Client: The target is the redoxin domain-containing protein from Symbiodiniaceae.

Target sequence: MGNSAASNAGKTIAKGMKLPNVTLDKGFPPKKIPLQEIIGGKKVVMVGLPVPGYLAKQADLKAKGVSDVIVYCVNDTAVMDAWAKDQKIDGSIVSFYGDSGSLLTKEIGLELTHAGVMAALGNPRCKRHAMIVDDMEVKEVWVAASEEDPAGDSKPEDTMVDNVLKNL

Starting minibinder: QKFSPARREYFLDDVSMLVAVAKIALKAMKGSPDALKFVAEVKKYLKEMARLVKANDAPEALRVLEDAANYIYKQRRQYKGASASDNQ

Predicted starting complex, target first:
């Protein structure tokens, strides 16, 4: 019984939990797309950053059964669309979505509540993380922040594609 | 303090998103006198951040990134109404 409202109260998303079927945003005009429609029945990686490493290793990810890399940020779809074009993700397994209302970010307990410098920098309202997700179930999750520095990036290597590949 | 490879990757990704935001803001300005000043300031920020990355000065690079982000997002907010009709 995954992500009932009671099961996620005050908790950070963890291995074995189901992701909530909330929406992410895409396109112009922005469409709200339920997460189940994006990743349901699929084995995916979900990340905010970093993008170039995942793009560079997409063949390795596919060989390990990953169908998609979902990049999502607390930003609007105009930013995400322009950024996707600049990063040249078209035709790759990488797709960009907006979490403009911070809905997914809040529901999985990864909101940056002590927003500082990084809050203004493009993914300011979500702790840096990477997840392996299979049919909405979190198989692995890494959060770069720690209890000693919950707003910081104390474990940045944990979110990199090389770490994800080791755990596929 | 210096960049680790992972923190450098984070920094460069943050810059790339900020450049996307700057492009949106510039498009909304449509060649006004504000656009010339905006481009000059953005180029100045990017040049300084590139220098600091090369110098491996992570604390100062992050400080400049914060200043650039505050400036660019503020400028976008001033022109968002003009750009929202087509490009958001």
């Amino acid at each position: 019984m995954g992500n009932s409202a009671a099961s996620n109260a005050g908790k950070t998303i963890a291995k074995g939990m189901k992701l909530p079927n909330v929406t992410l945003d895409k396109g112009f005009p922005p469409k709200k797309i339920p997460l189940q429609e994006i990743i349901g029945g699929k084995k995916v990686v979900m990340v905010g950053l970093p993008v170039p490493g995942y793009l560079a290793k997409q063949a390795d990810l596919k060989a390990k059964g990953v169908s998609d890399v979902i990049v999502y940020c607390v930003n609007d779809t105009a930013v995400m669309d322009a950024w996707a074009k600049d990063q040249k993700i078209d035709g790759s397994i990488v797709s960009f979505y907006g979490d403009s209302g911070s809905l997914l970010t809040k529901e999985i307990g990864l909101e940056l509540t002590h927003a500082g410098v990084m809050a203004a920098l493009g993914n300011p309202r979500c702790k840096r993380h990477a997840m392996i997700v299979d049919d909405m179930e979190v198989k692995e999750v890494w959060v770069a922040a720690s209890e000693e520095d919950p707003a910081g990036d104390s474990k940045p290597e944990d979110t990199m594609v090389d770490n994800v590949l080791k755990n596929l | 303090q210096k960049f680790s490879p992972a923190r450098r990757e984070y920094f460069l990704d943050d810059v790339s998103m900020l450049v996307a935001v700057a492009k949106i803001a510039l498009k909304a300005m449509k060649g006004s006198p504000d656009a010339l000043k905006f481009v000059a300031e953005v180029k100045k920020y990017l040049k300084e951040m590139a220098r600091l990355v090369k110098a491996n000065d992570a604390p100062e690079a992050l400080r400049v990134l914060e200043d650039a982000a505050n400036y660019i997002y503020k400028q976008r907010r001033q022109y968002k109404g003009a750009s929202a009709s087509d490009n958001q």

Consultant: All structures and binding outcomes here are computed predictions, not measurements.

Client: The first design has S85→D, at a binder loop residue that only grazes the target's F28. What happens?

Consultant: Predicted binding is essentially unchanged. The aspartate finds no lasting partner, so this position probably contributes little. The starting sequence remains the working design.

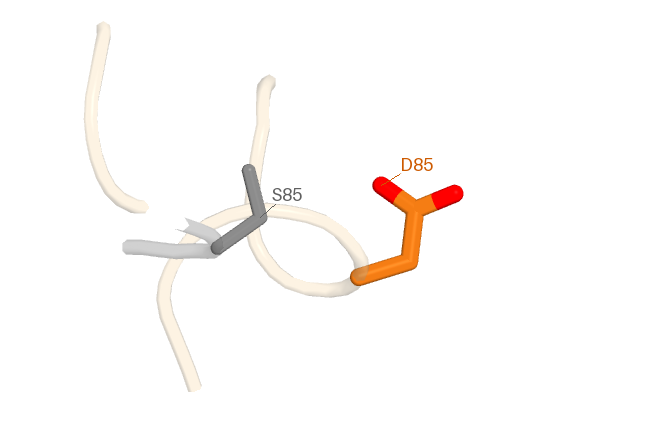
S85→D with the old binder overlaid on the new pose, the old side chain gray and the new orange; target residues, blue in these close-ups, are too distant to appear. Each close-up shows one of several predicted models, with close polar atoms joined by dashes; a bond that most other predictions lack is treated as absent in the text.

Client: And N87→D, in the same loop, where the asparagine brushes the target's A78?

Consultant: It is predicted to be harmless but is not kept. The aspartate has no consistent contact, and its charge apparently goes unused.

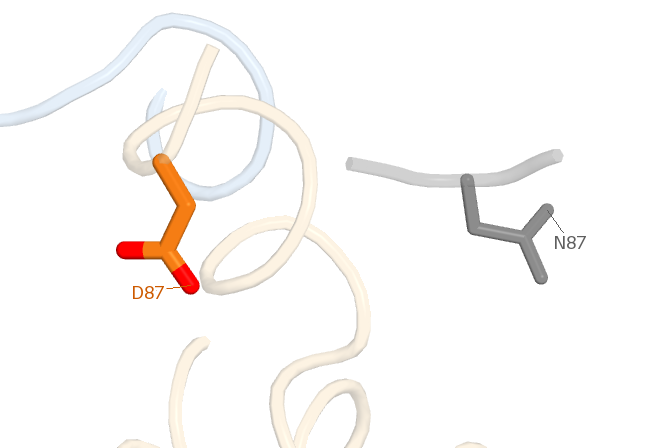
N87→D with the old binder overlaid on the new pose and no target residue near enough to draw.

Client: The binder's D86 has no stable hold on the target. What about D86→A?

Consultant: The predicted effect is neutral. Alanine is equally unengaged, suggesting that this loop charge is dispensable. The working design stands.

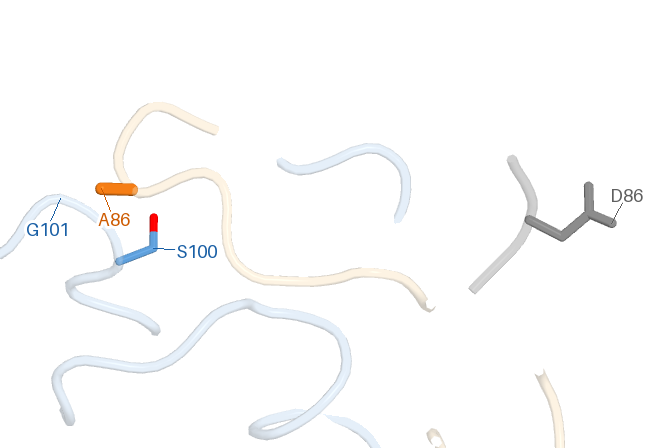
D86→A near target S100 and G101, with the old binder overlaid on the new pose.

Client: How does D13→I fare with N87→F? In binder helix 1, D13 hydrogen-bonds to the backbone of target V51 and touches P52.

Consultant: Predicted binding stays about level, and neither is kept. Isoleucine gives up the hydrogen bond but lies against the target's P50, P52 and W83, perhaps an even trade. The phenylalanine finds no partner.

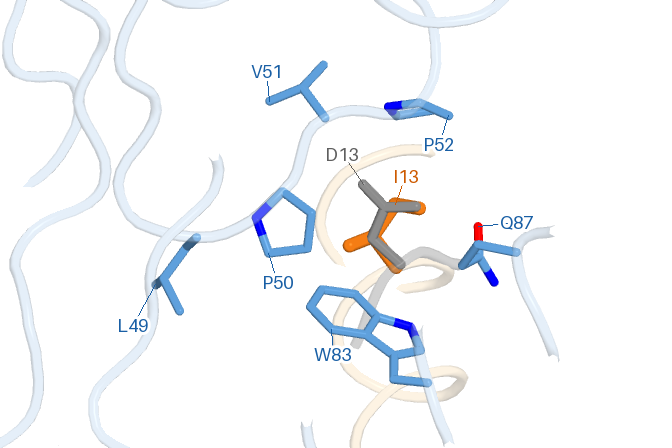
D13→I beside target P50, V51, P52 and W83.

Client: What if D13→T replaces that same aspartate, on its own?

Consultant: That is predicted to improve binding, and it becomes the working design. Threonine exchanges the old contacts for the target's L49 and W83. A small, uncharged side chain probably suits this nonpolar patch better than a carboxylate, which is costly to strip of water. Greasiness alone seems insufficient, since the isoleucine design showed no gain.

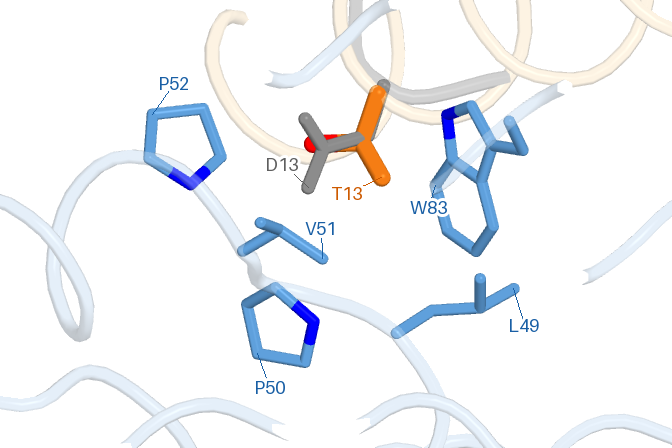
D13→T beside target L49, V51, P52 and W83.

Client: Next come R7→Y and E9→L in helix 1. R7 hydrogen-bonds to the backbone of target D153 and touches P156. E9 rests on target P52 and M160 and hydrogen-bonds to the G53 backbone.

Consultant: The pair is predicted to impair binding severely and is dropped. Tyrosine merely leans on target D153, leucine loses hold of the target, and the pose shifts. The lost backbone bonds may have held the helix in place, though I cannot separate the two substitutions.

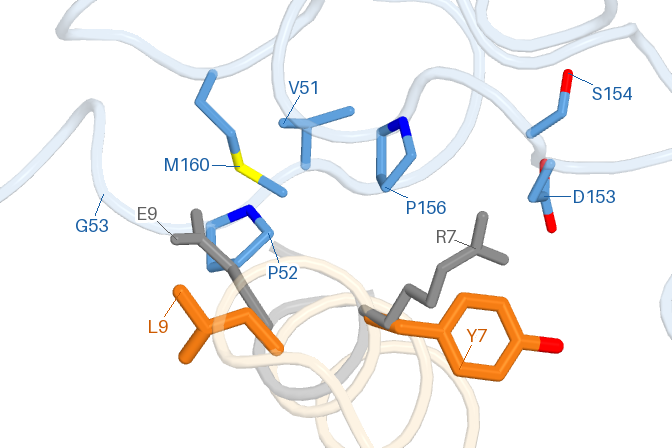
R7→Y and E9→L near target P52, G53, D153, P156 and M160.

Client: Further along helix 1, K23 forms a salt bridge with the target's D86. What does K23→M do?

Consultant: The predicted effect is negative, so lysine stays. Methionine has similar reach but no charge, and it makes no lasting contact. Losing the charge pair is the likely cause.

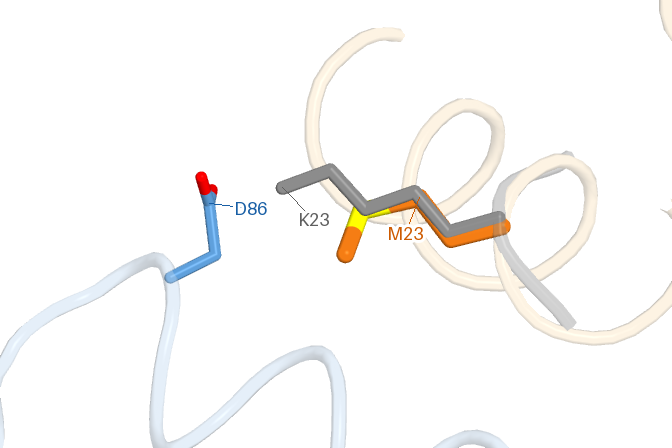
K23→M opposite target D86.

Client: Consider A20→R with I24→V. In helix 1, A20 sits against target A82 and W83, and I24 covers target A78, V79 and A82.

Consultant: Together they are predicted to be very harmful, and both are discarded. Arginine keeps alanine's partners and adds a salt bridge to target D86, while valine loses A82. The binder's R7 and E9 also lose their bonds to the target backbone. Arginine's bulk may unseat the helix, or valine may leave a gap; either way, a new salt bridge does not guarantee a better design.

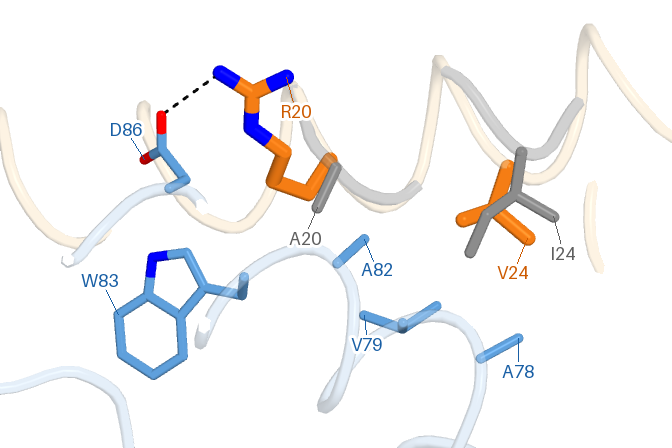
A20→R and I24→V against target A78, V79, A82, W83 and D86.

Client: What about M17→L with N70→R? M17, in helix 1, touches target C73 and W83, while N70, in helix 3, touches target A120.

Consultant: The predicted effect is positive, and both join T13 in the working design. Leucine retains W83 but not C73, and arginine still meets A120. These contacts do not explain the gain. Leucine is less flexible than methionine and arginine favors helices more than asparagine, so either might contribute.

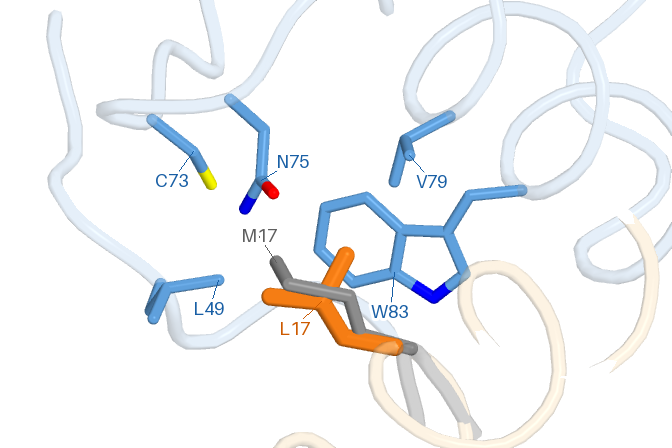
M17→L near target L49, C73, V79 and W83.

Client: Now D14→W with R70→V. D14, in helix 1, has a salt bridge to target R128, and R70 lies against target A120.

Consultant: This design is predicted to impair binding and is set aside. Tryptophan trades the bridge for contact with target L49, while valine stays on A120. The binder's Y10 loses its hydrogen bond to target T159 and its contact with M160. The bulky ring might disturb Y10, or valine might suit the helix poorly.

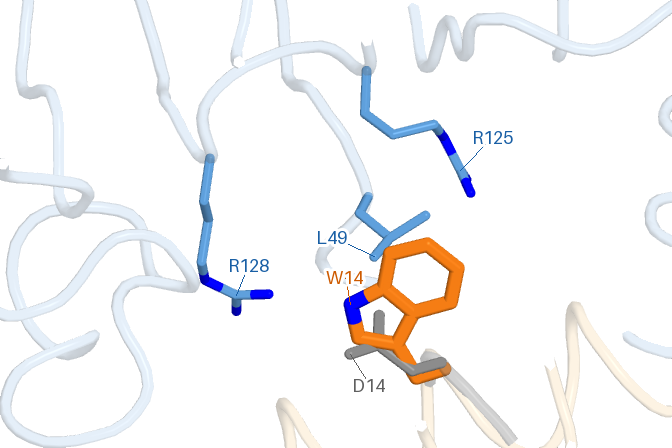
D14→W near target L49, R125 and R128.

Client: How about E9→K with P33→G? E9 contacts target P52, M160 and the G53 backbone, whereas P33, in helix 2, has no regular partner.

Consultant: The pair is predicted to be harmless, without earning a place. Lysine keeps P52 and M160 but loses the backbone bond, and glycine stays unengaged. Apparently neither that bond nor a negative charge is essential at position 9.

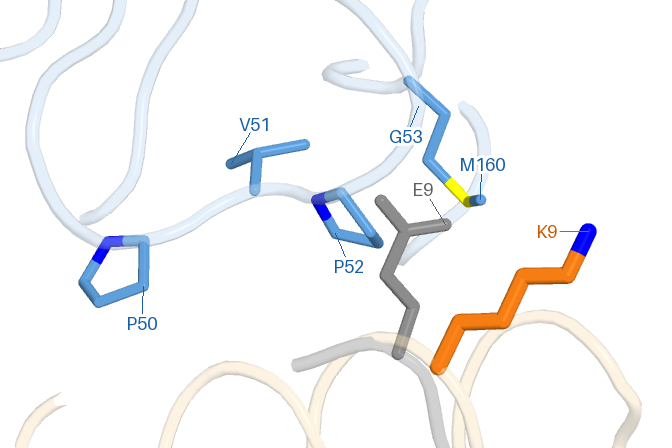
E9→K beside target P52, G53 and M160.

Client: And D14→Y alone, replacing the salt-bridge partner of target R128?

Consultant: Predicted binding hardly moves, so aspartate stays. Tyrosine settles against target L49, which may compensate for the bridge. Losing the bridge is therefore unlikely to explain the tryptophan design by itself.

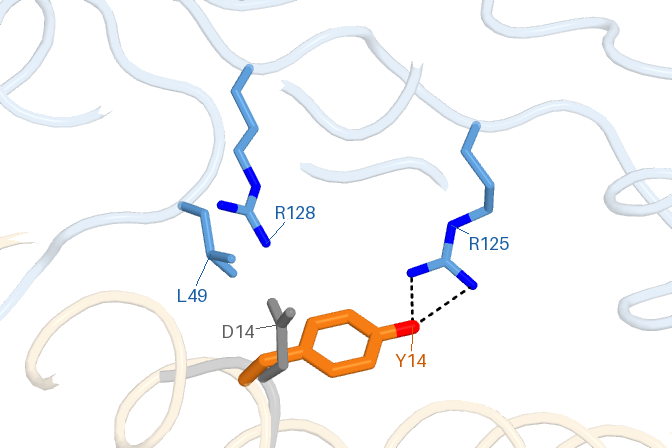
D14→Y near target L49, R125 and R128.

Client: In helix 3, Y73 hydrogen-bonds to target N75 and touches L121. What comes of Y73→H?

Consultant: The predicted effect is negligible, and tyrosine is retained. Histidine keeps L121 without the hydrogen bond, suggesting that the bond adds little.

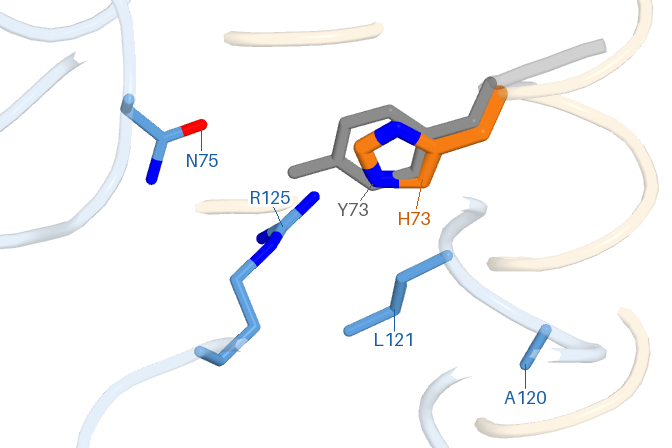
Y73→H near target N75 and L121.

Client: V21, in helix 1, rests against target V79. How does V21→M compare?

Consultant: It is predicted to be harmless and is not adopted. Methionine also meets V79, while the binder's Y73 loses its bond to target N75. A longer, flexible chain seems to fit without adding anything.

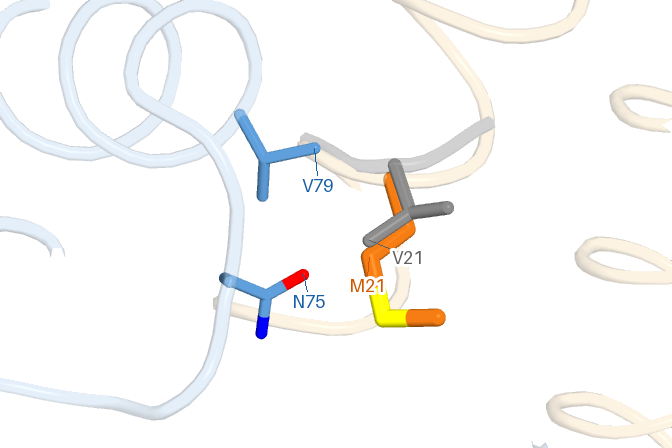
V21→M beside target N75 and V79.

Client: What about Y10→Q? This helix 1 tyrosine touches target P50, R128, A144, D153, P156 and M160, and hydrogen-bonds to T159.

Consultant: Predicted binding is about the same, and the working design stands. Glutamine keeps the target's R128 and P156, reaches P52 and hydrogen-bonds to the G152 backbone. Those contacts may offset the loss of the ring. A heavily engaged residue is not necessarily irreplaceable.

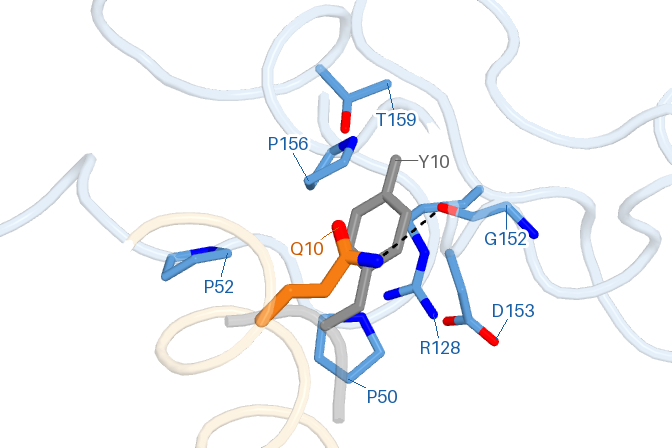
Y10→Q among target P52, R128, G152, P156 and T159.

Client: E66, in helix 3, only skims target A120. What does E66→F bring?

Consultant: No clear change is predicted, so it is left out. Phenylalanine meets target V117, and the binder's Y73 gains a hydrogen bond to target R125. The contacts do not reveal why these additions bring no benefit.

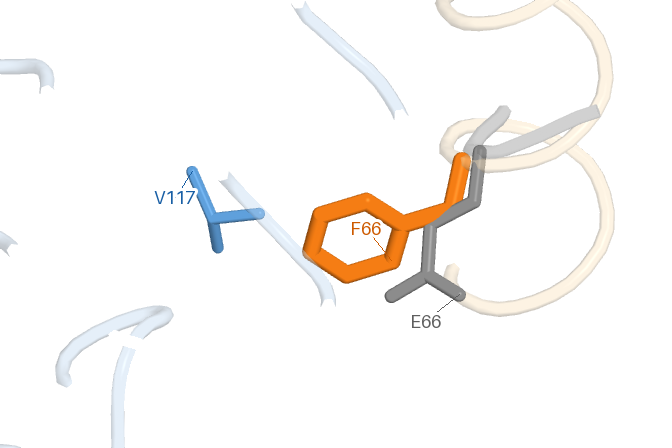
E66→F beside target V117.

Client: And I24→L, where isoleucine covers target A78, V79 and A82?

Consultant: The predicted effect is neutral, and isoleucine stays. Leucine covers the same patch, so branching seems unimportant at this size. The shorter valine lost A82, though it came with another substitution.

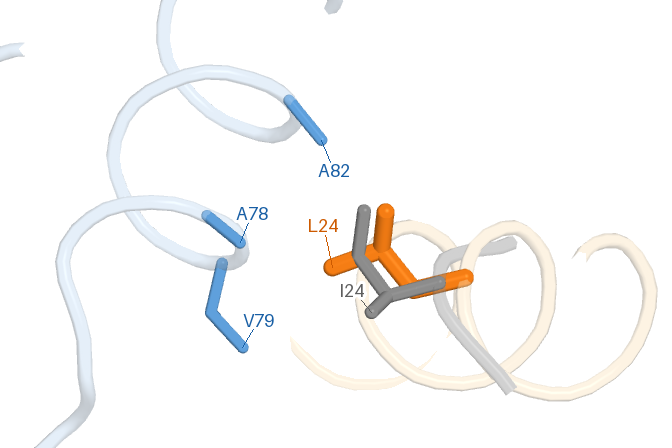
I24→L against target A78, V79 and A82.

Client: What happens with E9→Y and V21→L? E9 contacts target P52, M160 and the G53 backbone, and V21 touches target V79.

Consultant: The predicted effect is strongly negative, and neither is kept. Tyrosine preserves glutamate's contacts, but leucine scarcely reaches V79. The binder's Y10 also loses target M160, and its T13 loses W83. The helix may sit less snugly, but these modest changes do not account for so large a drop, and neither substitution appears alone.

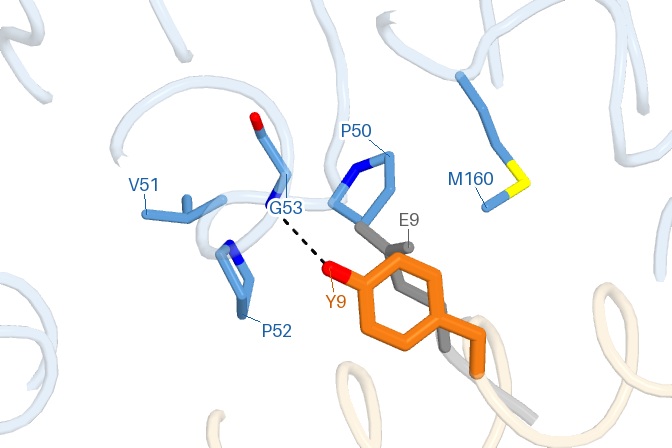
E9→Y beside target P52, G53 and M160.

Client: Which design is best overall?

Consultant: The one carrying D13→T, M17→L and N70→R. It is predicted to bind better than the start, with a confidently modelled interface.

Its sequence: QKFSPARREYFLTDVSLLVAVAKIALKAMKGSPDALKFVAEVKKYLKEMARLVKANDAPEALRVLEDAARYIYKQRRQYKGASASDNQ

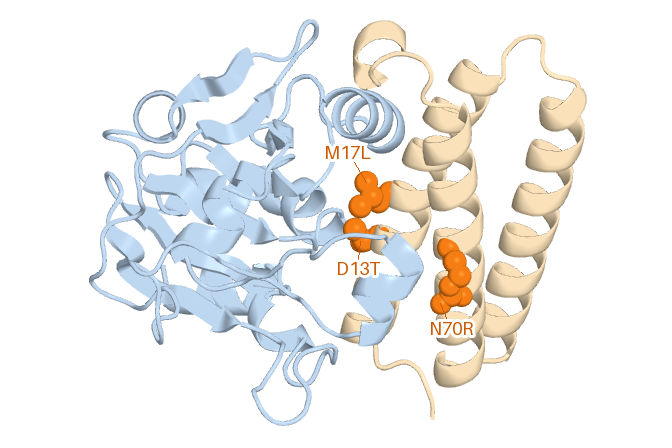
The final complex, with the target pale blue, the binder pale orange and side chains that differ from the start as orange spheres.

Client: So what does this target want from a binder?

Consultant: The predictions favor a helix with compact, uncharged side chains facing the target's V79, A82 and W83. On the binder, that means threonine at 13, leucine at 17, alanine at 20, valine or methionine at 21, and isoleucine or leucine at 24. A positive charge at 23, opposite target D86, has direct support.

Earlier in that helix, the favored design has R7 bonded to the backbone of target D153, and a long, polar-tipped residue at 9, glutamate or lysine, across target P52 and M160. Tyrosine or glutamine serves at 10, and aspartate or tyrosine at 14. Helix 3 adds R70 against target A120, tyrosine or histidine at 73 against target L121, and R76 paired with target D76, although that bridge is untested. Substitutions at binder positions 85 to 87 make little predicted difference.

The predictions argue against removing the charge at 23. They also disfavor the pairs R7→Y with E9→L, A20→R with I24→V, D14→W with R70→V, and E9→Y with V21→L. Each puts a larger or greasier side chain on the binding face of helix 1, a reason for caution there even though no single substitution can be blamed.